The target is the S1 motif domain of exosome complex exonuclease dis3 from Schizosaccharomyces pombe.

Target sequence: GQALKGGVAEEDAYVIKVFKNGFVVFIARFGLEGIVYTKSLSSVLEPNVEYVEDEYKLNIEIRDQPKPQTVQIQMFQQVRVRVTTVRDEHSGKQKVQITLV

Starting antibody Fv, numbered sequentially along each chain: VH: EVQLVQSGAEVKKPGESLKISCKGSGYSFTHHLMGWVRQMPGKGLEWMGMILPQPGVSYYSEKFKVQVTISADKSISTAYLQWSSLKASDTAMYYCARLAFKLSLAVDYWGQGTLVTVSS VL: DIVMTQTPLSLSVTPGQPASISCRSSQSLDLEYGDLRLHWYLQKPGQSPQLLIYEASKRFSGVPDRFSGSGSGTDFTLKISRVEAEDVGVYYCMQGTTVGRTFGQGTKVEIK

Predicted starting complex, target first:
């Protein structure tokens, strides 16, 4: 696969697993997968999350603004992600951090 | 019903090119990775690589990444395995294998196999 | 690549007796979110492989309950509680990281 030098990239990804507090995406260009936790979708207040297990769906209410914003995540949905390589200070090894755009 | 139907057996000479196919039906072709597995006569299974048909990105094990090309035509739900120049050591059974995200990328369906024989 | 080592490579089993097959990986197969990419397949004589167990312990649809899987990290086991004639074939474990997949060497199970 292609490596990011120093790197940040924005990539298309597909939701391949949904669970109560997050979801896993697959980033086809790099053959990478990683977890996105629902907590990472807000910076101030924890989001309200409704997990609809039999539909493989999360309904996420982001409460950082006076009017809540709603994000729906569903199995096989295409999303845009930011892929960042970071160094783990304990191991010194690089790891991949994935956030929604 | 999910089916993976592979092209028929091939008898080839060293140096010839070859492209074999695997047609998937009964499912959403672009929602699954399609893999290829080699089994040399009397030997175990070897993972060769796979493709995600949309957007058409292929992934190879190190052993095979310069030896074969994996491709797909999503308009006809077909994956391909291709050699530009066959060697006698390519004699083997080749299986296509559908990977299921919902099963943690286990292979849930296999093609019937395509026997490729390469001899002088 | 992650190396998968199966033991034994061959088993000869009296019908009705249990069988146990071990698979060891060169690296932990545990993922951060609890996913476990260790799967077991059976290739019966003259047939394509078929899925038996996924995620180390989950039986695939239609697989009899005499098959069970266990393990985590690097050590995994497939058990057949009472071997039947139809269980003859070669059993493979497979690890399934995103792009790097490898099979174990296979364990041939025969009836004696």
């Amino acid at each position: 696969g292609q490596a990011l030098k120093g790197g940040v990239a924005e990539e298309d990804a597909y939701v391949i697993k949904v669970f109560k507090n997050g979801f896993v995406v697959f980033i086809a260009r790099f053959g990478l997968e990683g977890i996105v936790y629902t907590k990472s979708l807000s910076s101030v207040l924890e989001p309200n999350v409704e997990y609809v297990e039999d539909e493989y769906k999360l309904n996420i209410e982001i409460r950082d603004q006076p009017k809540p914003q709603t994000v729906q995540i569903q199995m096989f949905q295409q999303v845009r992600v930011r892929v960042t390589t970071v160094r783990d200070e304990h191991s010194g090894k690089q790891k991949v951090q994935i956030t929604l755009v | 019903e999910v089916q993976l139907v592979q092209s028929g057996a091939e008898v080839k000479k060293p140096g010839e090119s070859l492209k074999i196919s695997c047609k998937g039906s009964g499912y959403s072709f672009t929602h699954h990775l399609m893999g290829w597995v080699r089994q040399m006569p009397g030997k175990g299974l070897e993972w060769m690589g796979m493709i995600l048909p949309q957007p058409g990105v292929s992934y190879y094990s190190e052993k095979f990444k310069v030896q074969v090309t994996i491709s797909a035509d999503k308009s006809i739900s077909t994956a391909y395995l291709q050699w530009s120049s066959l060697k006698a050591s390519d004699t083997a059974m080749y299986y296509c294998a559908r990977l299921a995200f919902k099963l943690s990328l286990a292979v849930d369906y296999w093609g019937q196999g395509t026997l490729v024989t390469v001899s002088s | 690549d992650i190396v998968m080592t199966q033991t034994p490579l061959s088993l000869s089993v009296t019908p009705g007796q249990p069988a146990s097959i071990s698979c060891r990986s060169s690296q932990s197969l545990d993922l951060e979110y609890g996913d476990l990419r260790l799967h077991w397949y059976l290739q019966k004589p003259g047939q394509s492989p078929q899925l038996l167990i996924y995620e180390a312990s989950k039986r695939f649809s239609g697989v009899p309950d005499r098959f069970s899987g266990s393990g985590s990290g690097t050590d995994f086991t497939l058990k057949i509680s009472r071997v039947e004639a139809e269980d003859v074939g070669v059993y493979y474990c497979m690890q399934g990281t995103t792009v790097g997949r490898t099979f174990g060497q296979g364990t041939k199970v025969e009836i004696k």

All structures and binding outcomes here are computed, with no experiment behind them.

## Variant 1: light Val99

The modeled complex suggests that light p.Val99Glu loosens binding relative to the starting template. Valine rests against target Gly31, whereas the glutamate variant cannot be placed reliably. A charge is probably hard to accommodate so close to the target backbone.

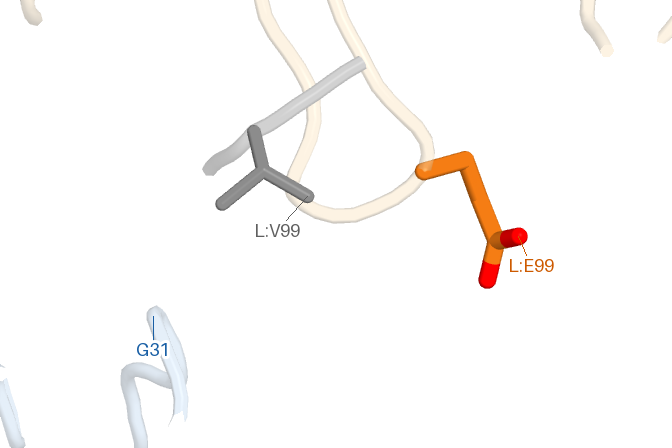
Light p.Val99Glu near target Gly31, overlaid on the template's pose, with the old side chain gray, the new one orange and the target blue. Each close-up shows one of several predicted models, with close polar atoms joined by dashes; the discussion ignores those that don't recur across predictions.

## Variant 2: light Tyr33

Light p.Tyr33Phe looks like neither a better nor a worse binder in the model. The ring stays against target Val24 and Ile35 and now packs against Glu33 instead of hydrogen bonding to it. Contact with target Phe19 disappears, as does light Glu32's bond to target Tyr37, yet the hydroxyl seems dispensable.

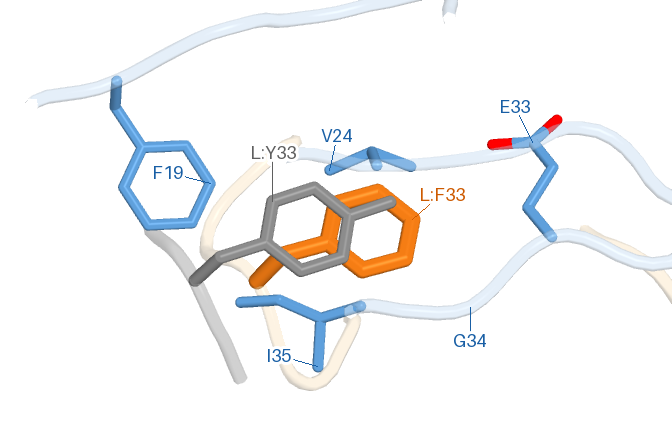
Light p.Tyr33Phe with target Phe19, Val24, Glu33 and Ile35.

## Variant 3: heavy Leu52

Predicted affinity after heavy p.Leu52Met stands level with the template's. Methionine covers target Tyr14 and Phe26 as leucine does, and heavy Pro55 picks up contact with that tyrosine. One medium-sized hydrophobic residue apparently substitutes for another.

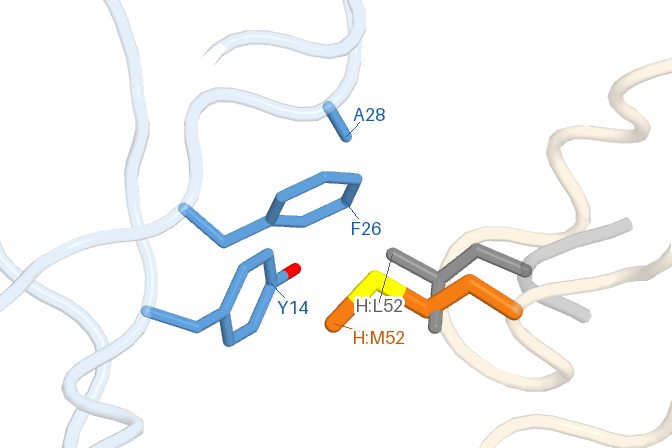
Heavy p.Leu52Met beside target Tyr14, Phe26 and Ala28.

## Variant 4: heavy Phe101

If you make heavy p.Phe101Tyr, predicted binding goes down. Phenylalanine sits among target Ile16, Phe26 and Phe76. The tyrosine variant has no trustworthy pose, but a hydroxyl plausibly suits this greasy patch poorly.

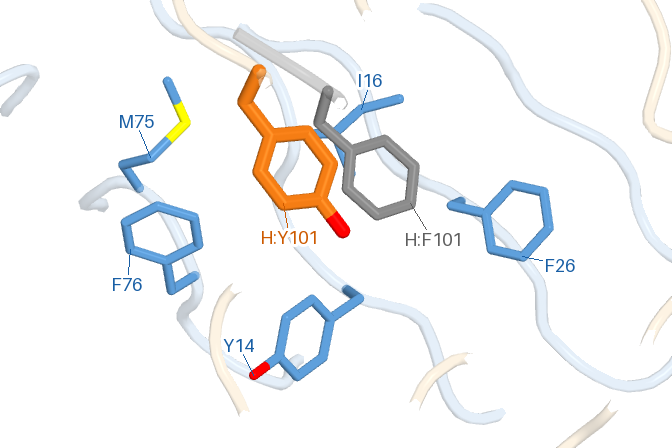
Heavy p.Phe101Tyr with target Ile16, Phe26 and Phe76.

## Variant 5: heavy Tyr59

Modeling suggests that heavy p.Tyr59Glu greatly loosens binding. Tyrosine lies against target Phe26, Ala28 and Gly31 and hydrogen bonds to the Ala28 backbone. The variant's placement is uncertain, though trading that ring for a charge likely sacrifices the packing.

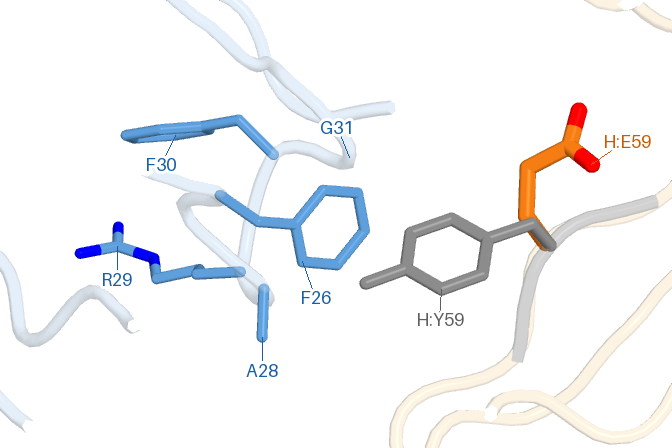
Heavy p.Tyr59Glu overlaid on the template's pose, near target Phe26, Ala28 and Gly31.

## Variant 6: heavy Val57

Heavy p.Val57Phe looks like a better binder in the model and becomes the template. Valine reaches only target Ala28, while phenylalanine extends along the loop to Arg29. The added coverage seems to outweigh light Thr98 losing touch with target Phe26.

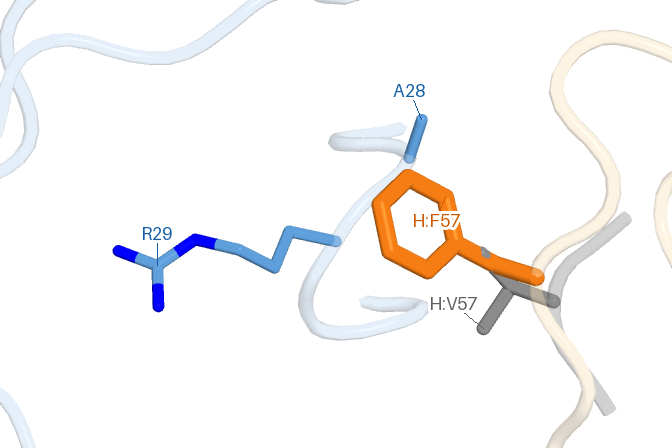
Heavy p.Val57Phe beside target Ala28 and Arg29.

## Variant 7: light Tyr33

Computed affinity after light p.Tyr33Trp stands far above the template's, so this mutation is carried forward too. Tryptophan keeps target Phe19, Val24 and Ile35 and replaces the Glu33 hydrogen bond with packing against Glu33 and Gly34. Light Asp35 loses its packing against target Lys17. Given the neutral phenylalanine result, ring area probably matters more here than the hydroxyl.

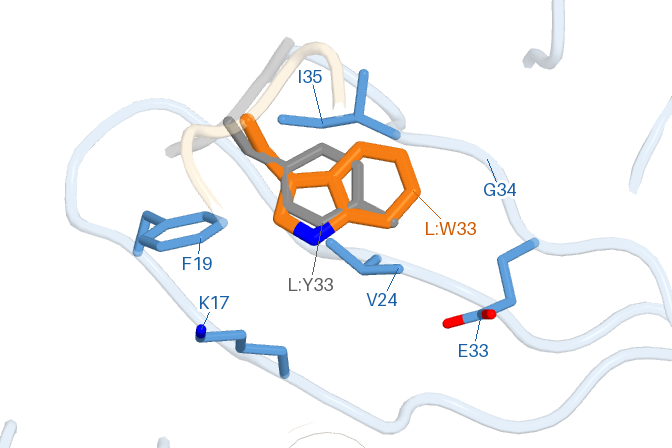
Light p.Tyr33Trp with target Phe19, Val24, Glu33, Gly34 and Ile35.

## Variant 8: heavy Tyr59

Make heavy p.Tyr59Gly and expected binding drops sharply. In this template, tyrosine touches target Phe26, Ala28, Phe30 and Gly31 and retains its backbone bond. Glycine holds none of these. Nearby contacts shift, with heavy Met50 replacing heavy Leu52 against target Phe26, but apparently cannot make up for the missing ring.

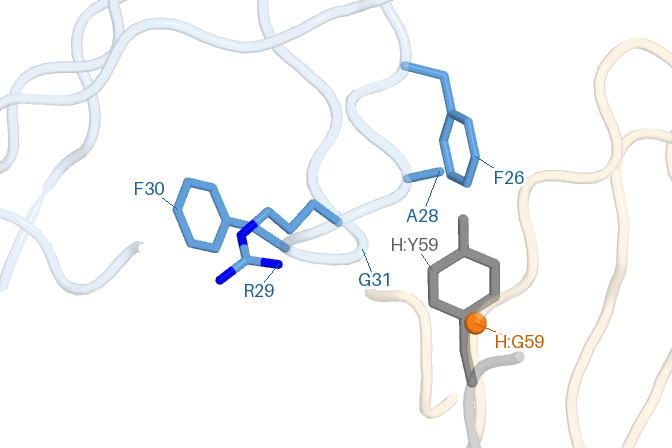
Heavy p.Tyr59Gly with target Phe26, Ala28, Phe30 and Gly31.

## Variant 9: light Thr98

The modeled complex suggests that light p.Thr98Gln leaves binding about the same. Threonine has no lasting target contact, while glutamine hydrogen bonds to the backbone of target Glu33. That bond may only repay the cost of displacing water, and threonine stays.

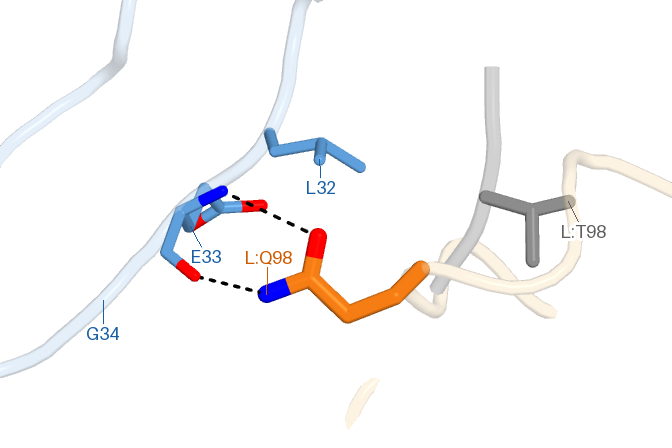
Light p.Thr98Gln near target Leu32, Glu33 and Gly34.

## Variant 10: heavy His31

Heavy p.His31Asn looks on a par with the template in the prediction. Histidine and asparagine both lean on target Phe76, so this contact does not seem to require a ring.

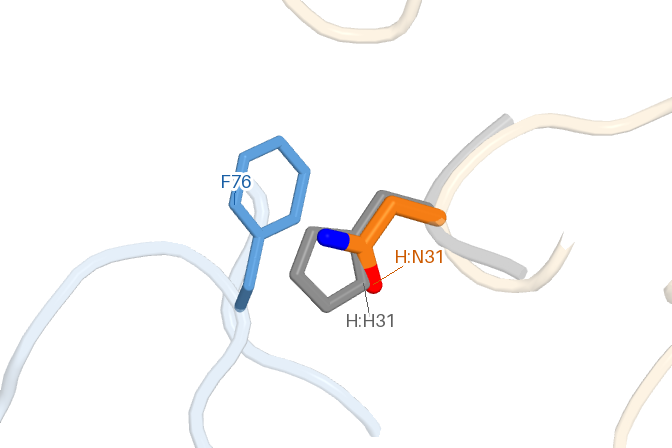
Heavy p.His31Asn beside target Phe76.

## Variant 11: light Gly96

Predicted affinity after light p.Gly96Ile falls below the template's. Glycine only grazes target Glu33, and isoleucine finds no stable partner on the target. The contacts, which even include gains elsewhere, do not explain the drop. A branched side chain might strain the binder's loop.

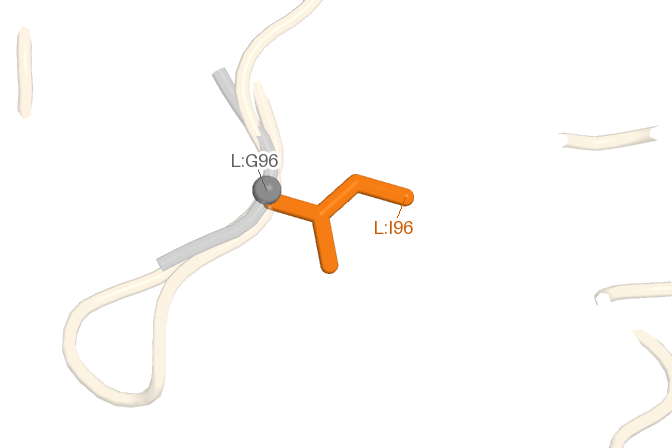
Light p.Gly96Ile, with no target residue near enough to show.

## Variant 12: heavy Tyr59

With heavy p.Tyr59Arg, modeled binding goes down steeply. Arginine keeps only target Phe30, losing Phe26, Ala28, Gly31 and the backbone bond. The heavy Gln54 backbone gains a bond to target Tyr14, but a long, charged side chain seems a poor replacement for the ring.

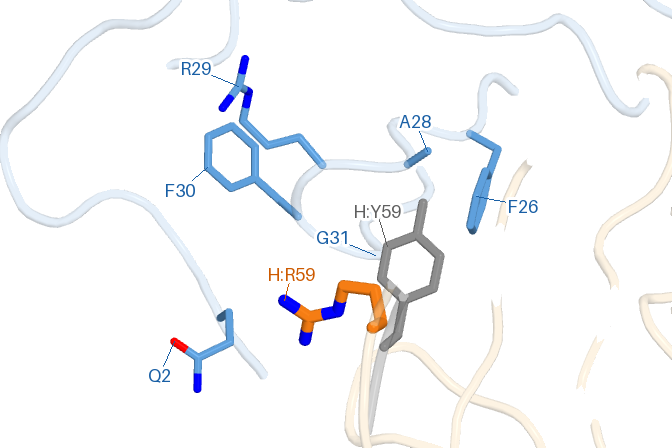
Heavy p.Tyr59Arg with target Phe26, Ala28, Phe30 and Gly31.

## Variant 13: heavy Phe101

The model suggests that heavy p.Phe101Arg weakens binding severely. The template's phenylalanine touches target Ile16 and Phe26. Arginine keeps Ile16, reaches Met75 and Phe76 and bonds to the Val15 backbone, but leaves Phe26, and other heavy-chain contacts lapse. As with tyrosine, polarity in a hydrophobic patch is the likely problem.

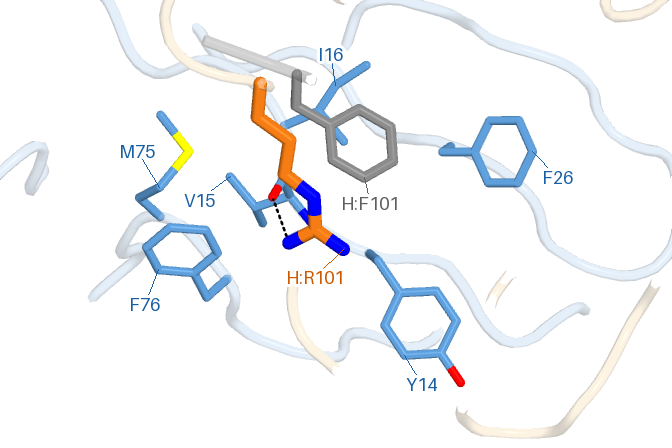
Heavy p.Phe101Arg with target Val15, Ile16, Phe26, Met75 and Phe76.

## Variant 14: heavy Leu33

Heavy p.Leu33Asn looks like a far worse binder in the prediction. Leucine presses against target Phe26, which asparagine merely brushes. Although similar in size, the amide probably makes a poor cover for that aromatic ring.

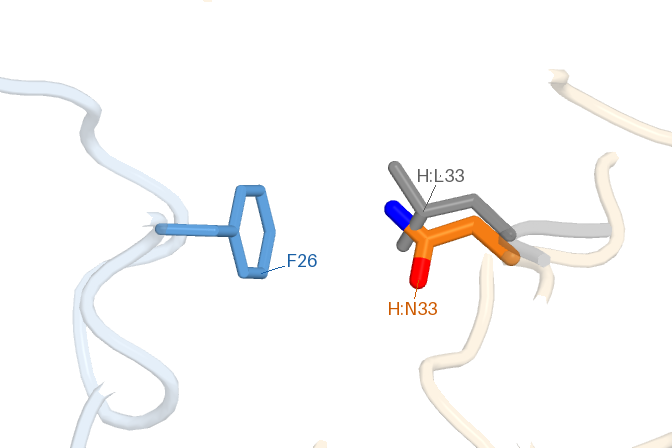
Heavy p.Leu33Asn beside target Phe26.

## Variant 15: light Arg37

Computed affinity after light p.Arg37Asn stands below the template's. Arginine forms a salt bridge with target Glu33, while the shorter, neutral asparagine has no consistent contact. Target Lys17 gains a hydrogen bond with heavy Ser104 and a salt bridge with light Glu55, apparently too little to compensate.

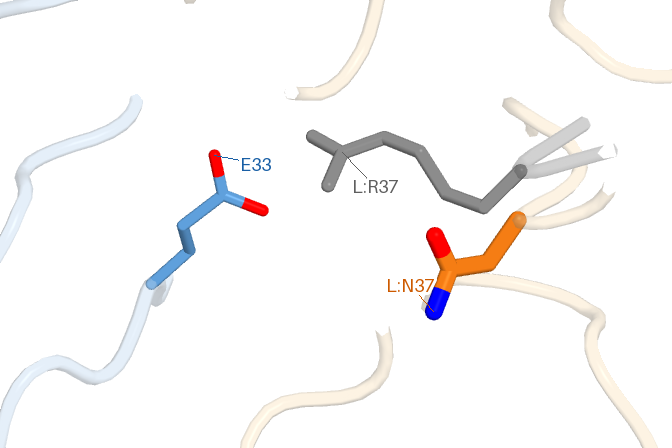
Light p.Arg37Asn near target Glu33.

## Variant 16: heavy Leu52

If you make heavy p.Leu52Gln, predicted binding goes down. Leucine touches target Tyr14, Phe26 and Ala28, but glutamine keeps only Phe26, and heavy Tyr59 loses target Phe30. Since methionine is tolerated, the polar amide is a likelier cause than length.

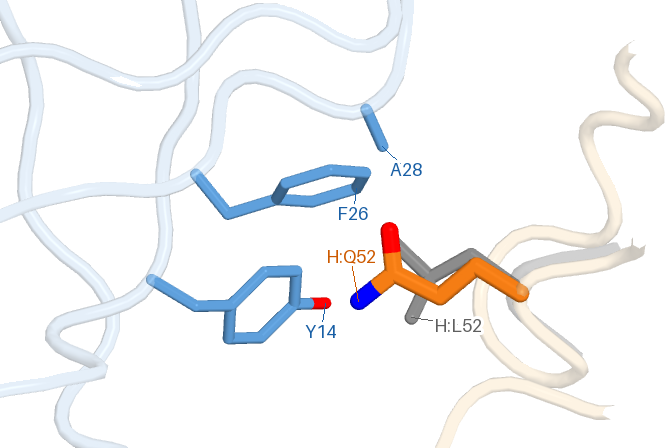
Heavy p.Leu52Gln with target Tyr14, Phe26 and Ala28.

## Variant 17: heavy Leu52

The modeled complex suggests that heavy p.Leu52Tyr tightens binding, and it joins the template. Tyrosine gives up target Ala28 but keeps Tyr14 and Phe26, while heavy Gln54 gains packing against target Tyr14. A ring may fit these aromatic neighbors better than leucine or methionine does.

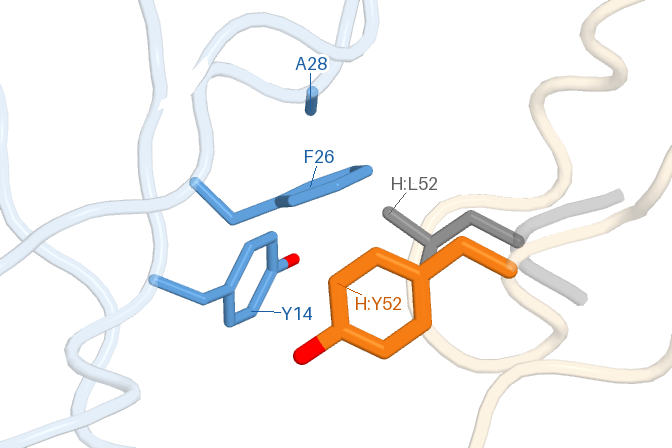
Heavy p.Leu52Tyr with target Tyr14, Phe26 and Ala28.

## What the predictions favor

The best design combines heavy p.Leu52Tyr, heavy p.Val57Phe and light p.Tyr33Trp. It is predicted to bind far better than the start, with a confidently modeled interface.

Its sequence: VH: EVQLVQSGAEVKKPGESLKISCKGSGYSFTHHLMGWVRQMPGKGLEWMGMIYPQPGFSYYSEKFKVQVTISADKSISTAYLQWSSLKASDTAMYYCARLAFKLSLAVDYWGQGTLVTVSS VL: DIVMTQTPLSLSVTPGQPASISCRSSQSLDLEWGDLRLHWYLQKPGQSPQLLIYEASKRFSGVPDRFSGSGSGTDFTLKISRVEAEDVGVYYCMQGTTVGRTFGQGTKVEIK

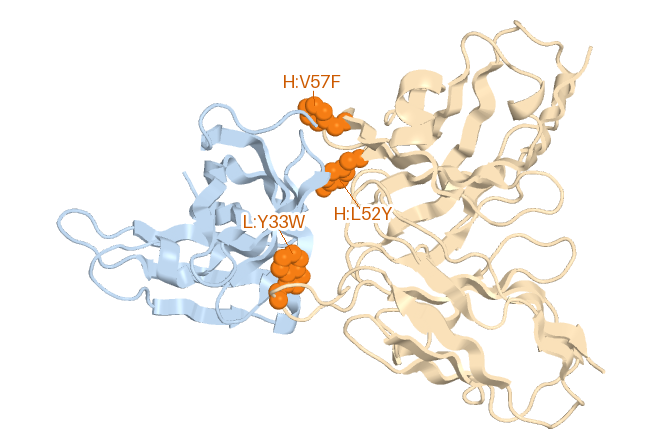
The whole final complex, with the target pale blue, the binder pale orange and the mutated side chains as orange spheres.

The predictions favor hydrophobic cover around target Phe26, supplied by heavy Leu33, Tyr52, Tyr59 and Phe101. Along the target loop at Ala28 and Arg29, they prefer phenylalanine at heavy 57 and tyrosine, with its backbone hydrogen bond, at heavy 59. On the light chain, they favor a broad Trp33 over the target strands, Arg37 opposite target Glu33, nonpolar Val99 and small Gly96. Heavy 31 and light 98 tolerate the polar swaps tried.

They disfavor charge at heavy 59, heavy 101 or light 99, removal of the heavy 59 ring, a hydroxyl at heavy 101 and amides at heavy 33 or 52. Losing the light 37 salt bridge or adding bulk at light 96 also lowers predicted binding. New hydrogen bonds alone promise little: every predicted gain here comes from placing a larger, aromatic side chain where the binder already touches the target.